How can a small helical protein grip a surface made largely of loops? On this target, a cupin type-2 domain-containing protein from Pseudomonadota, the site mixes nonpolar patches of proline and valine with charged side chains and exposed backbone. A binder has to cover the nonpolar parts while giving the polar groups partners that make up for the water they lose.

The target sequence: MPKLDLDAIPQTNATGYPPPYDADVEGRHYRRLAPVGGLTKLGASHVVLQPGAFSSQRHWHEGQDELVVILQGEAILIENEGEIPVGPGDILAWPAGEKNGHRLHNRGDIPCVFLAISGGDRDTDRGEYPDIDMVFTPEGYFRKDGTPYPTKRVP

The starting binder, a 66-residue minibinder: SEEEEQNEARLEFLLHMARSINPARRKEFDKAYKAFRETGKLDEKNVRAFTRKQYKKYGLDWPVDV

Backbone model:
């Protein structure tokens, strides 16, 4: 069926982030769209960001483009140069390799809903979290000195 | 052991991500998962190879966290 039924797609707030970095995303609920639609050449998530939640730790990718479309509600876009309010209809794009760490923060009192799309080769992608002692690689999360974080157990 | 616990965590994460697989293909995944566990080859190299293959095959993204 080309029209996805969002209500039928499982929603979760699960994260692989190691403690303490998992707390910021507890209010981030999402549905993976690509596997439901049989899409294998891009990633896509429908994300509901509850009041107070962050979309992720602030990060950038070496090997993935990212595109975000705000569908409902409002958030603050946090980047290297500062903070910008965003709302419905706004479109955000970050090309692979641009070292502009980014994330969204819902500082309001209603949910912020957005579509997140990514493209690139996830088998070789890596990136960095400028504000914390963490990087990601195809092998998992590491401290910046190369020491691995344990794989988090997810129910 | 710590290695065994980490490999179980990787497999649990795969199962979590597999919840998003199109229902028409889910039986295929379940069969592959069961077969993999029945091999008993649950060391880090084999677990990483198996999980990577499933992520790619079913369009399972990196965790949305990245």
């Amino acid at each position: 069926m080309p029209k996805l039924d969002l209500d039928a797609i499982p929603q979760t707030n699960a994260t692989g982030y190691p403690p303490p970095y998992d707390a910021d995303v507890e209010g981030r609920h999402y549905r993976r769209l690509a596997p439901v639609g049989g899409l294998t050449k891009l990633g896509a998530s429908h994300v509901v960001l509850q009041p107070g939640a962050f979309s992720s730790q602030r990060h950038w990718h070496e090997g993935q483009d990212e595109l975000v479309v705000i569908l409902q509600g409002e958030a603050i876009l946090i980047e290297n140069e500062g903070e910008i309010p965003v709302g419905p209809g706004d479109i955000l794009a970050w090309p692979a390799g641009e070292k502009n760490g980014h994330r969204l923060h819902n500082r309001g009192d209603i949910p912020c809903v957005f579509l997140a799309i990514s493209g690139g080769d996830r088998d070789t992608d890596r990136g960095e979290y400028p504000d914390i002692d963490m990087v990601f690689t195809p092998e998992g999360y590491f401290r910046k000195d190369g020491t691995p974080y344990p794989t988090k157990r997810v129910p | 052991s710590e290695e065994e616990e980490q490999n179980e965590a990787r497999l649990e994460f795969l199962l979590h991500m597999a919840r998003s697989i199109n229902p028409a293909r889910r039986k295929e995944f379940d069969k592959a998962y069961k077969a993999f566990r029945e091999t008993g080859k649950l060391d880090e190299k084999n677990v990483r190879a198996f999980t990577r293959k499933q992520y790619k095959k079913y369009g399972l993204d990196w965790p949305v966290d990245v």

Every structure and binding effect here is computed rather than measured, and may be mistaken. Each trial makes substitutions in the binder and is compared with the baseline, the best design so far.

What does alanine 9 to leucine do? In the binder's first helix, Ala9 rests against the target's Thr151 and Arg153. The substitution is predicted to be neutral and is not kept. Leucine touches the same residues, so its extra carbons apparently find nothing new to cover.

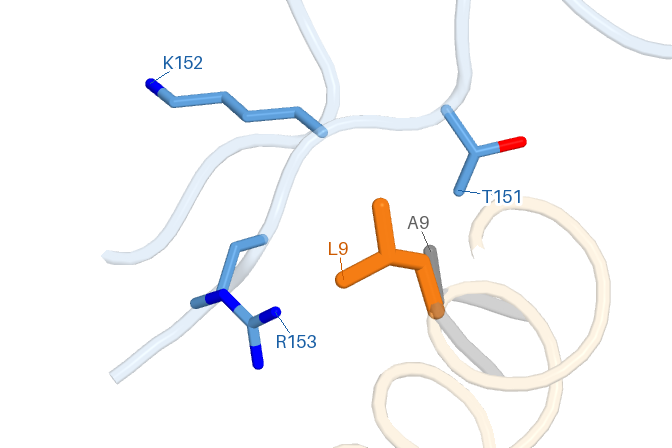
Alanine 9 to leucine beside Thr151, Lys152 and Arg153, with the old side chain gray, the new one orange and the target's residues blue. Throughout, dashed lines are the polar contacts of just the one model drawn; the description keeps to bonds found in a majority of the models.

How does serine 20 to isoleucine fare? Ser20, late in the same helix, lies against the target's Arg32. The change is expected to hurt, and serine stays. The variant has no reliable placement on the target; perhaps a side chain that branches so near the backbone fits poorly here.

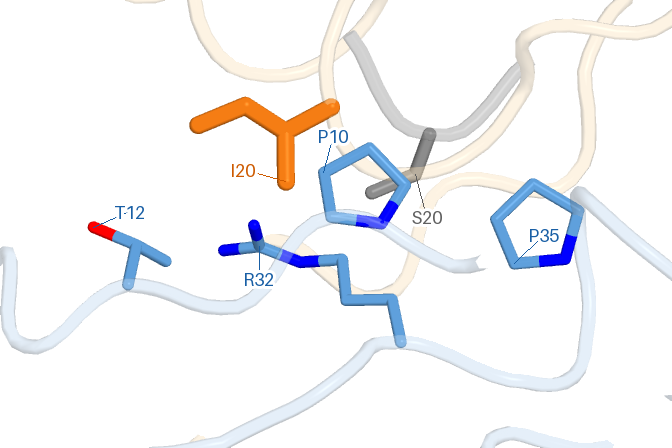
Serine 20 to isoleucine, laid onto the earlier pose near the target's Pro10, Thr12, Arg32 and Pro35.

What about tyrosine 58 to glutamate? Tyr58, in the binder's third helix, only grazes the target's Pro35. The predicted effect is negative, so the baseline stands. The binding arrangement becomes uncertain, which the loss of so faint a contact does not explain.

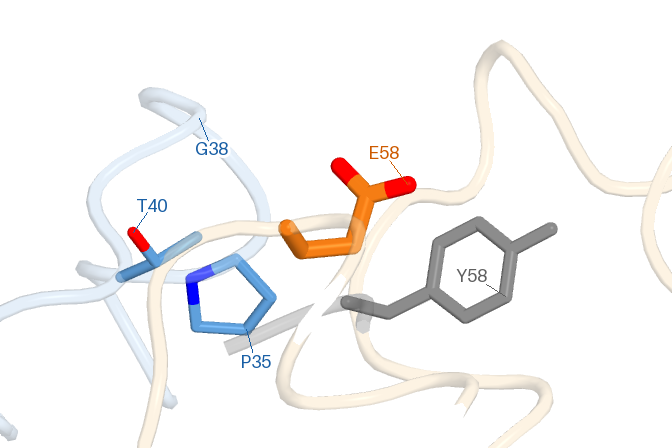
Tyrosine 58 to glutamate, laid onto the earlier pose near the target's Pro35, Gly38 and Thr40.

What comes of phenylalanine 13 to tryptophan? Midway along the first helix, Phe13 sits on the target's Gly16 and Val154. The substitution is predicted to be strongly beneficial and enters the baseline. Tryptophan keeps those contacts, extends to Ala14, Thr15 and Pro155, and hydrogen bonds to the backbone of Lys152. Its broader ring probably bridges the two target segments better, and its ring NH offers a donor that phenylalanine lacks.

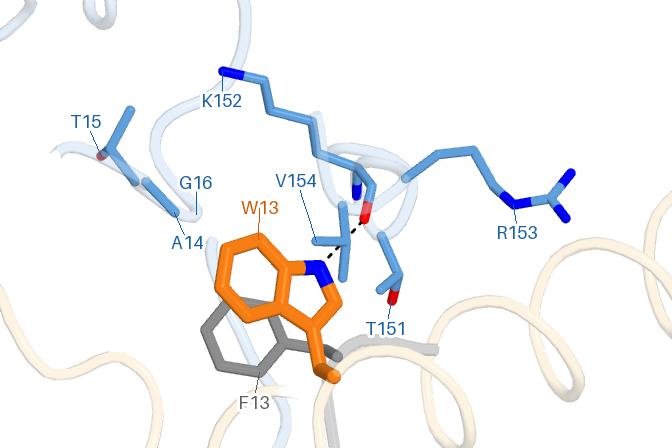
Phenylalanine 13 to tryptophan among the target's Ala14, Thr15, Gly16, Lys152 and Val154.

And histidine 16 to tryptophan, one helical turn along? His16 contacts the target's Thr12 and Val154. This trial is predicted to be very harmful, and histidine remains. No convincing complex emerges, possibly because the space beside the binder's Trp13 cannot hold another large ring.

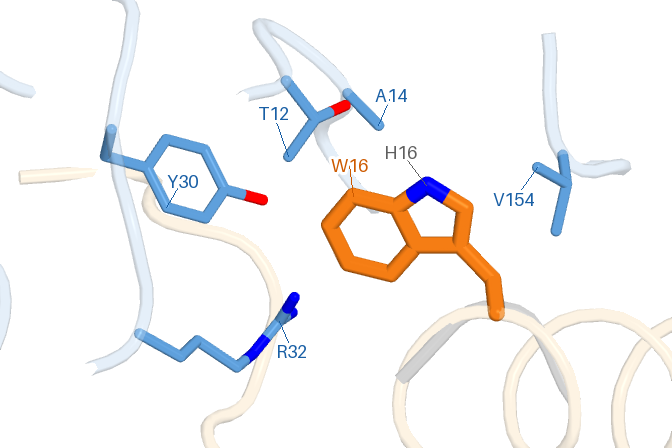
Histidine 16 to tryptophan, laid onto the earlier pose near the target's Thr12, Ala14 and Val154.

What happens with arginine 19 to leucine? Arg19, in the first helix, leans on the target's Pro10. The change is predicted to be harmless but brings no gain, so it is dropped. Leucine hardly reaches Pro10. Elsewhere the binder's Arg52 gains a salt bridge to the target's Asp123 while its Asp61 loses one to Arg122, shifts that may offset each other.

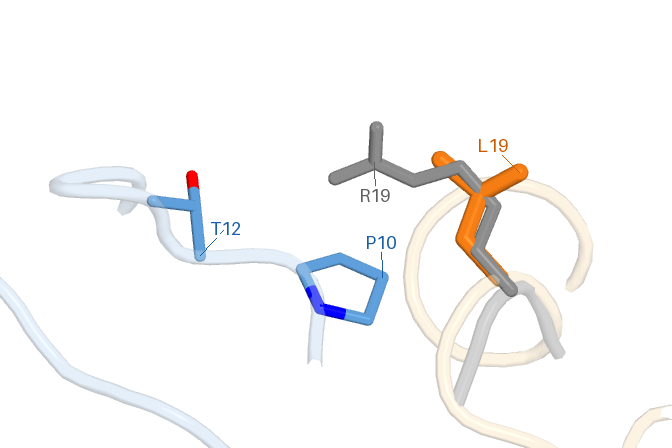
Arginine 19 to leucine near the target's Pro10 and Thr12.

How do asparagine 22 to tryptophan, proline 63 to phenylalanine and valine 64 to glutamate work together? All lie in binder loops. Asn22 hydrogen bonds to the target's backbone at Pro35 and Val36, Pro63 has no steady partner, and Val64 touches Tyr30 and Arg32. The combination is predicted to destabilize the complex greatly and is discarded.

Trp22 meets the target's Val36 and Gly38 but loses the Val36 hydrogen bond, Phe63 reaches Arg153, and Glu64 forms a salt bridge with Arg32 and hydrogen bonds to Arg28 and Ser45. These new contacts do not explain the result, and no single substitution can be blamed.

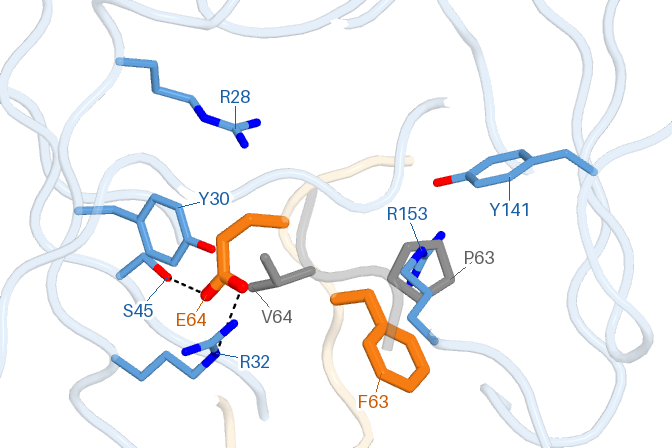
Valine 64 to glutamate and proline 63 to phenylalanine, with the target's Arg28, Tyr30, Arg32, Ser45 and Arg153.

What of serine 20 to valine, leucine 60 to methionine and aspartate 65 to threonine? Ser20 and Leu60 both touch the target's Pro35, and Ser20 shares a backbone hydrogen bond with Val36. In the binder's tail, Asp65 pairs with the target's Arg28 and hydrogen bonds to Thr15, Tyr17 and Tyr141. The set is expected to hurt badly and is not adopted. Its position on the target is unresolved. Losing the aspartate's charge is a plausible cause, as is valine's isoleucine-like branching, but the trial cannot separate them.

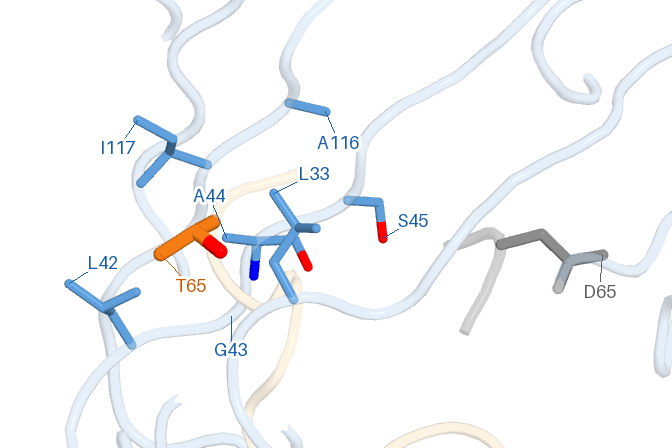
Aspartate 65 to threonine, laid onto the earlier pose, with the target's Leu33, Leu42, Ala44 and Ser45.

How does tyrosine 58 to isoleucine turn out? Tyr58 brushes the target's Pro35 and Thr40. The predicted effect is strongly negative, and tyrosine stays. The variant cannot be placed with confidence. With both a charged and a nonpolar replacement faring poorly, the ring may be supporting the binder's own fold.

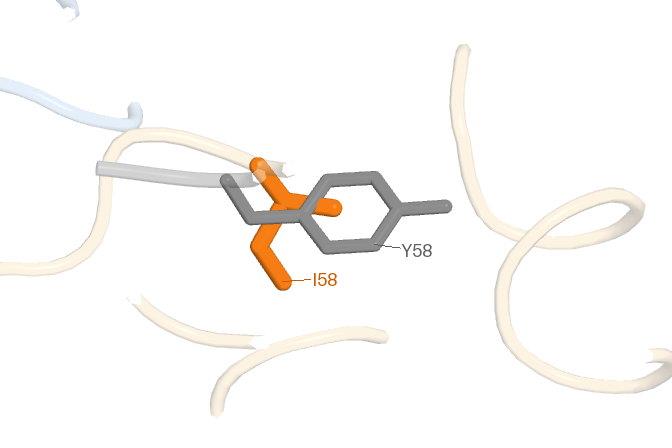
Tyrosine 58 to isoleucine, with no target residue close enough to draw.

What does alanine 9 to phenylalanine bring? Ala9 still faces the target's Thr151 and Arg153. The substitution is predicted to be highly deleterious and is left behind. No dependable binding mode appears. A rigid ring may crowd a spot that accepted leucine, although that earlier trial lacked the binder's neighboring Trp13.

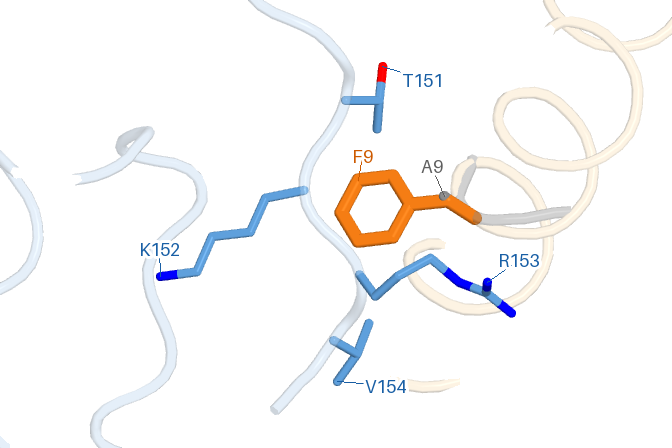
Alanine 9 to phenylalanine, laid onto the earlier pose beside the target's Thr151, Arg153 and Val154.

What follows from valine 64 to leucine? Val64, in the tail, lies against the target's Tyr30 and Arg32. The change is predicted to be neutral, leaving the baseline as it is. Leucine only skims Arg32 and Tyr141, while the binder's Asp61 gains a salt bridge to Arg32. The tail seems able to rearrange and compensate.

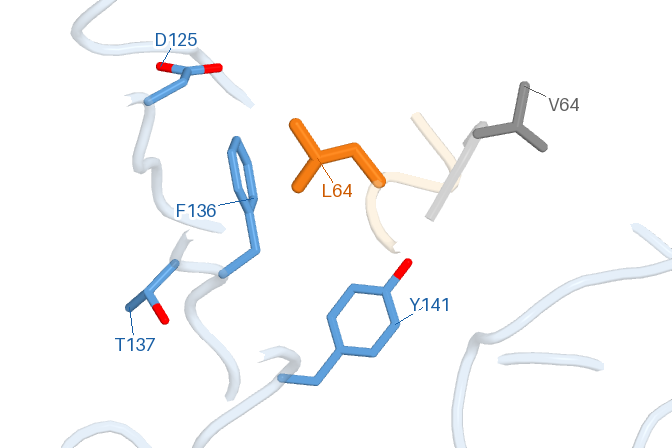
Valine 64 to leucine, with the old binder laid onto the new pose near the target's Phe136, Thr137 and Tyr141.

And tyrosine 58 to methionine? The tyrosine's contact with the target's Pro35 and Thr40 remains marginal. This trial is predicted to be very harmful and is set aside. Again the docking is uncertain. A flexible nonpolar chain is no substitute either, which fits a structural role for the ring without proving it.

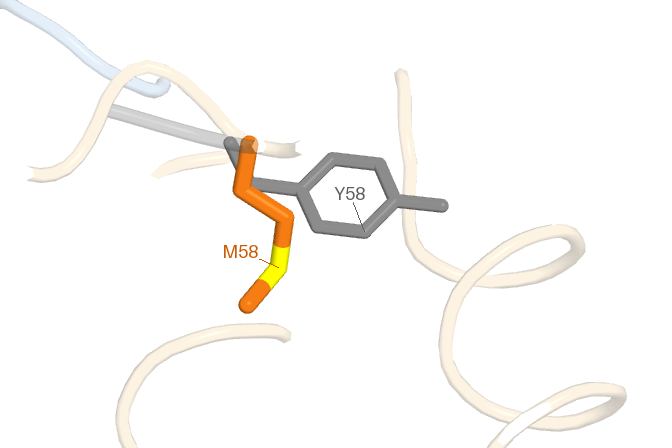
Tyrosine 58 to methionine, laid onto the earlier pose, with no target residue close enough to draw.

What is the joint effect of glutamine 6 to phenylalanine, tryptophan 13 to asparagine and asparagine 22 to methionine? Gln6, early in the first helix, touches the target's Pro150 and hydrogen bonds to Thr151. Trp13 spans the patch around Gly16 and Val154, and Asn22 bonds to the backbone at Pro35 and Val36. Together the changes are predicted to destabilize the complex severely, and none is kept. No credible arrangement is found. Each removes a side chain able to hydrogen bond to target backbone, but their shares of the damage are unknown.

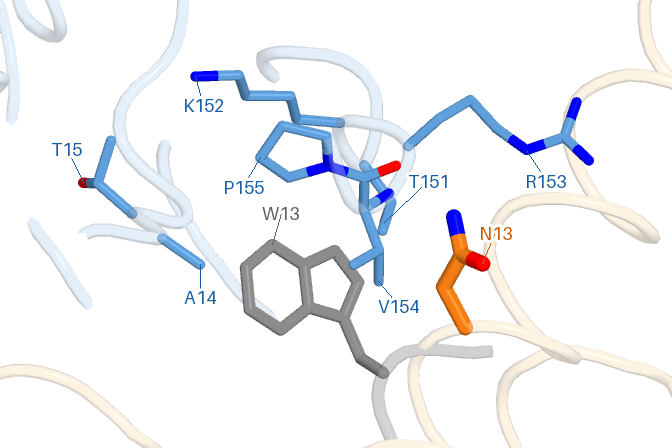
Tryptophan 13 to asparagine, laid onto the earlier pose among the target's Ala14, Thr15, Lys152, Val154 and Pro155.

Where does aspartate 61 to glutamine lead? Asp61, in the tail, forms a salt bridge with the target's Arg122. The substitution is expected to help and joins the baseline. Glutamine still lies against Arg122, without the charge pairing. The binder's His16 gains a hydrogen bond to the target's Thr12, Arg52 trades one to the backbone of Pro138 for one to that of Asp123, and Pro63 settles on Gly140, while Val64 leaves Tyr30. An exposed salt bridge can be worth little, and giving it up may let the tail seat better.

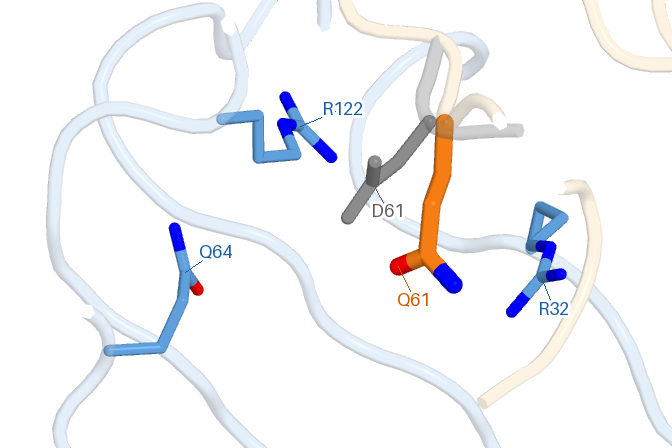
Aspartate 61 to glutamine near the target's Arg32, Gln64 and Arg122.

What does glutamate 8 to aspartate do? Glu8, in the first helix, just reaches the target's Arg153. The predicted effect is negative, so glutamate is retained. Aspartate makes similarly faint contact, but the binder's Pro63 leaves Gly140 and Tyr141, and its Arg52 loses the bond to Asp123. The local contacts offer no explanation; aspartate's lower helix propensity may contribute.

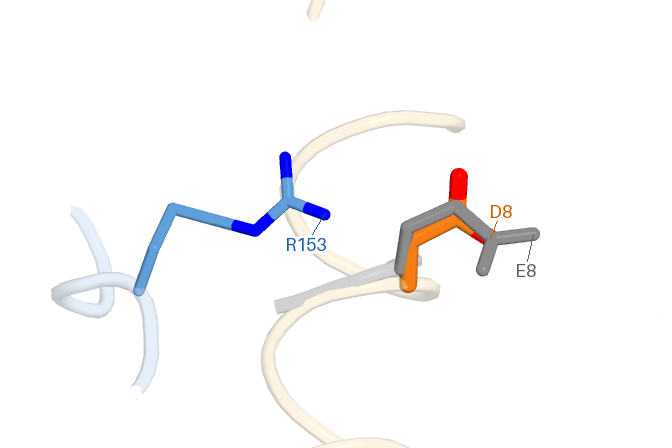
Glutamate 8 to aspartate beside the target's Arg153.

How about glutamate 8 to arginine? Glu8 again starts at the edge of the target's Arg153. The change is predicted to be strongly deleterious and is rejected. Arginine finds no lasting partner, and the binder's Trp62 and Pro63 lose contacts with the target. Arginine suits helices, so repulsion from Arg153 is a likelier cause here.

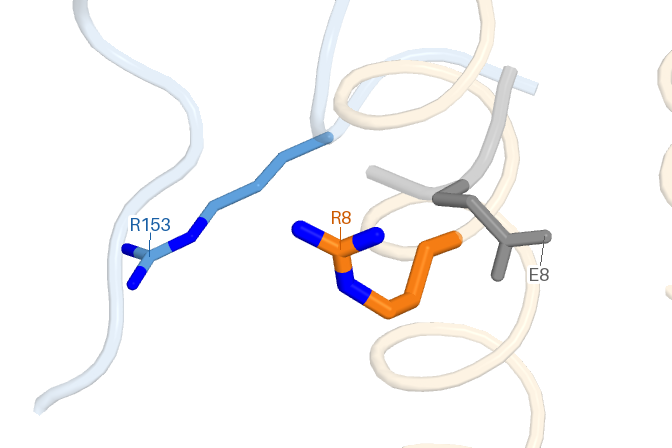
Glutamate 8 to arginine beside the target's Arg153.

What does tryptophan 13 to phenylalanine do in the present baseline? Trp13 covers the target's Ala14 to Gly16 and Arg153 to Pro155, and bonds to the Lys152 backbone. The reversal is expected to hurt considerably, and tryptophan stays. Phenylalanine keeps only Thr15, Gly16 and Val154, supporting the inference that both ring size and the hydrogen bond matter.

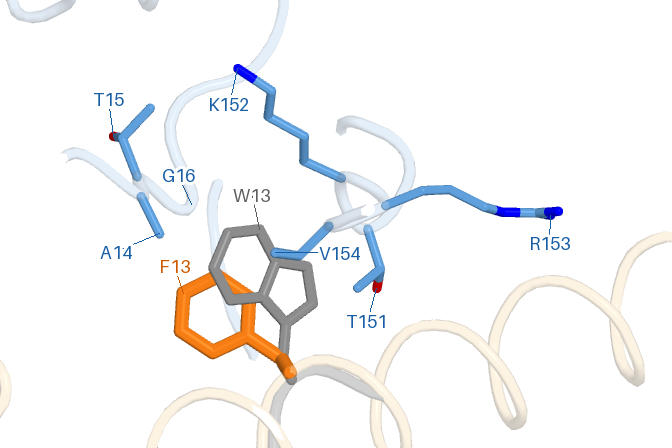
Tryptophan 13 to phenylalanine among the target's Ala14, Thr15, Gly16, Lys152 and Val154.

What happens with proline 63 to leucine? Pro63 now rests on the target's Gly140 and Tyr141. The substitution is predicted to destabilize the complex markedly and is not carried forward. Leucine merely grazes Arg122, and the binder shifts, pulling its Gln6 and Ala9 off the target's Thr151. Proline's rigidity probably holds the tail in shape, consistent with the earlier combination that also removed it.

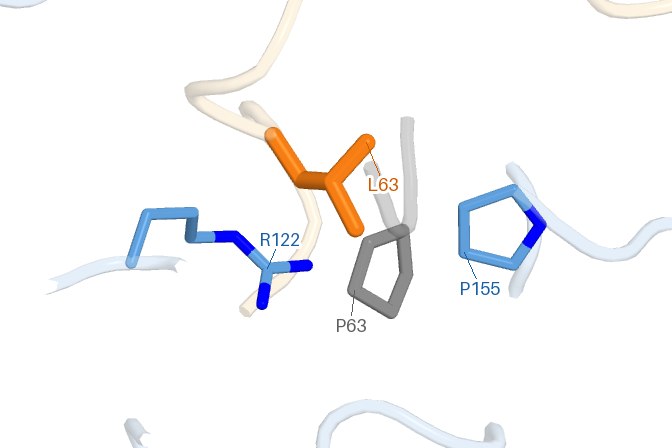
Proline 63 to leucine, with the old binder laid onto the new pose near the target's Arg122 and Pro155.

What comes of arginine 19 to glutamine, serine 20 to phenylalanine and glutamine 61 to serine? Arg19 touches the target's Pro10, Ser20 meets Pro35 and the Val36 backbone, and Gln61 lies against Arg122. The combination is predicted to be beneficial and becomes the baseline.

Gln19 keeps the Pro10 contact, and Ser61 hydrogen bonds to Arg122. Phe20 retains the Val36 bond and spreads across the target's Ile9, Pro10, Thr12, Arg31 and Arg32. A flat ring, branching farther from the backbone than isoleucine or valine, may suit this patch, though no substitution can be credited alone.

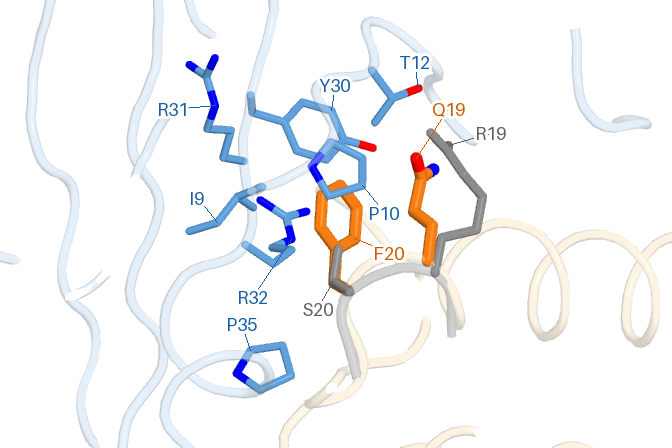
Serine 20 to phenylalanine and arginine 19 to glutamine near the target's Ile9, Pro10, Thr12, Arg31 and Arg32.

This design is the best overall, carrying Trp13, Gln19, Phe20 and Ser61. Its modelled interface is confident, and it is predicted to be a large improvement on the start.

The final sequence: SEEEEQNEARLEWLLHMAQFINPARRKEFDKAYKAFRETGKLDEKNVRAFTRKQYKKYGLSWPVDV

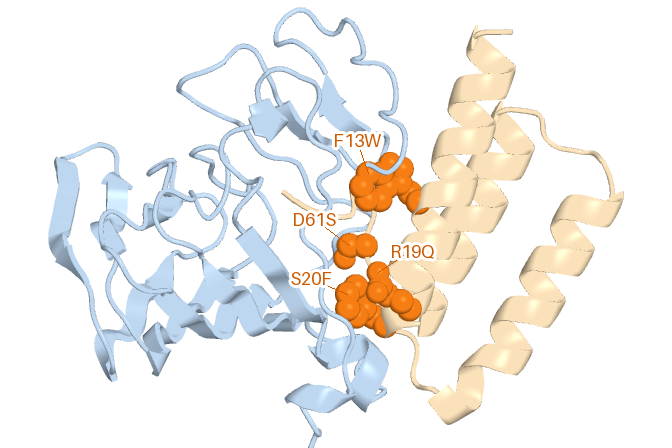
The final complex, with the target pale blue, the binder pale orange and side chains that differ from the start as orange spheres.

So what does this target want from a binder? Along the first helix, the predictions favor tryptophan at 13 most clearly, bridging the target's Gly16 and Val154 segments and bonding to the Lys152 backbone. They favor a modest side chain at 9, histidine at 16, glutamate at 8 and, as part of a combination, phenylalanine at 20.

In the tail they favor a neutral polar residue at 61 and proline at 63. The modelled complex also retains polar anchors never tested alone: the binder's Gln6 and Asn22 on target backbone, Glu12 with the target's Arg153, Arg48 and Arg52 with Glu139, Lys56 with Asp123, and Asp65 with Arg28.

The predictions argue against a bulky ring at 9, tryptophan at 16, isoleucine or possibly valine at 20, aspartate or arginine at 8, and replacing Tyr58, however little of the target it touches.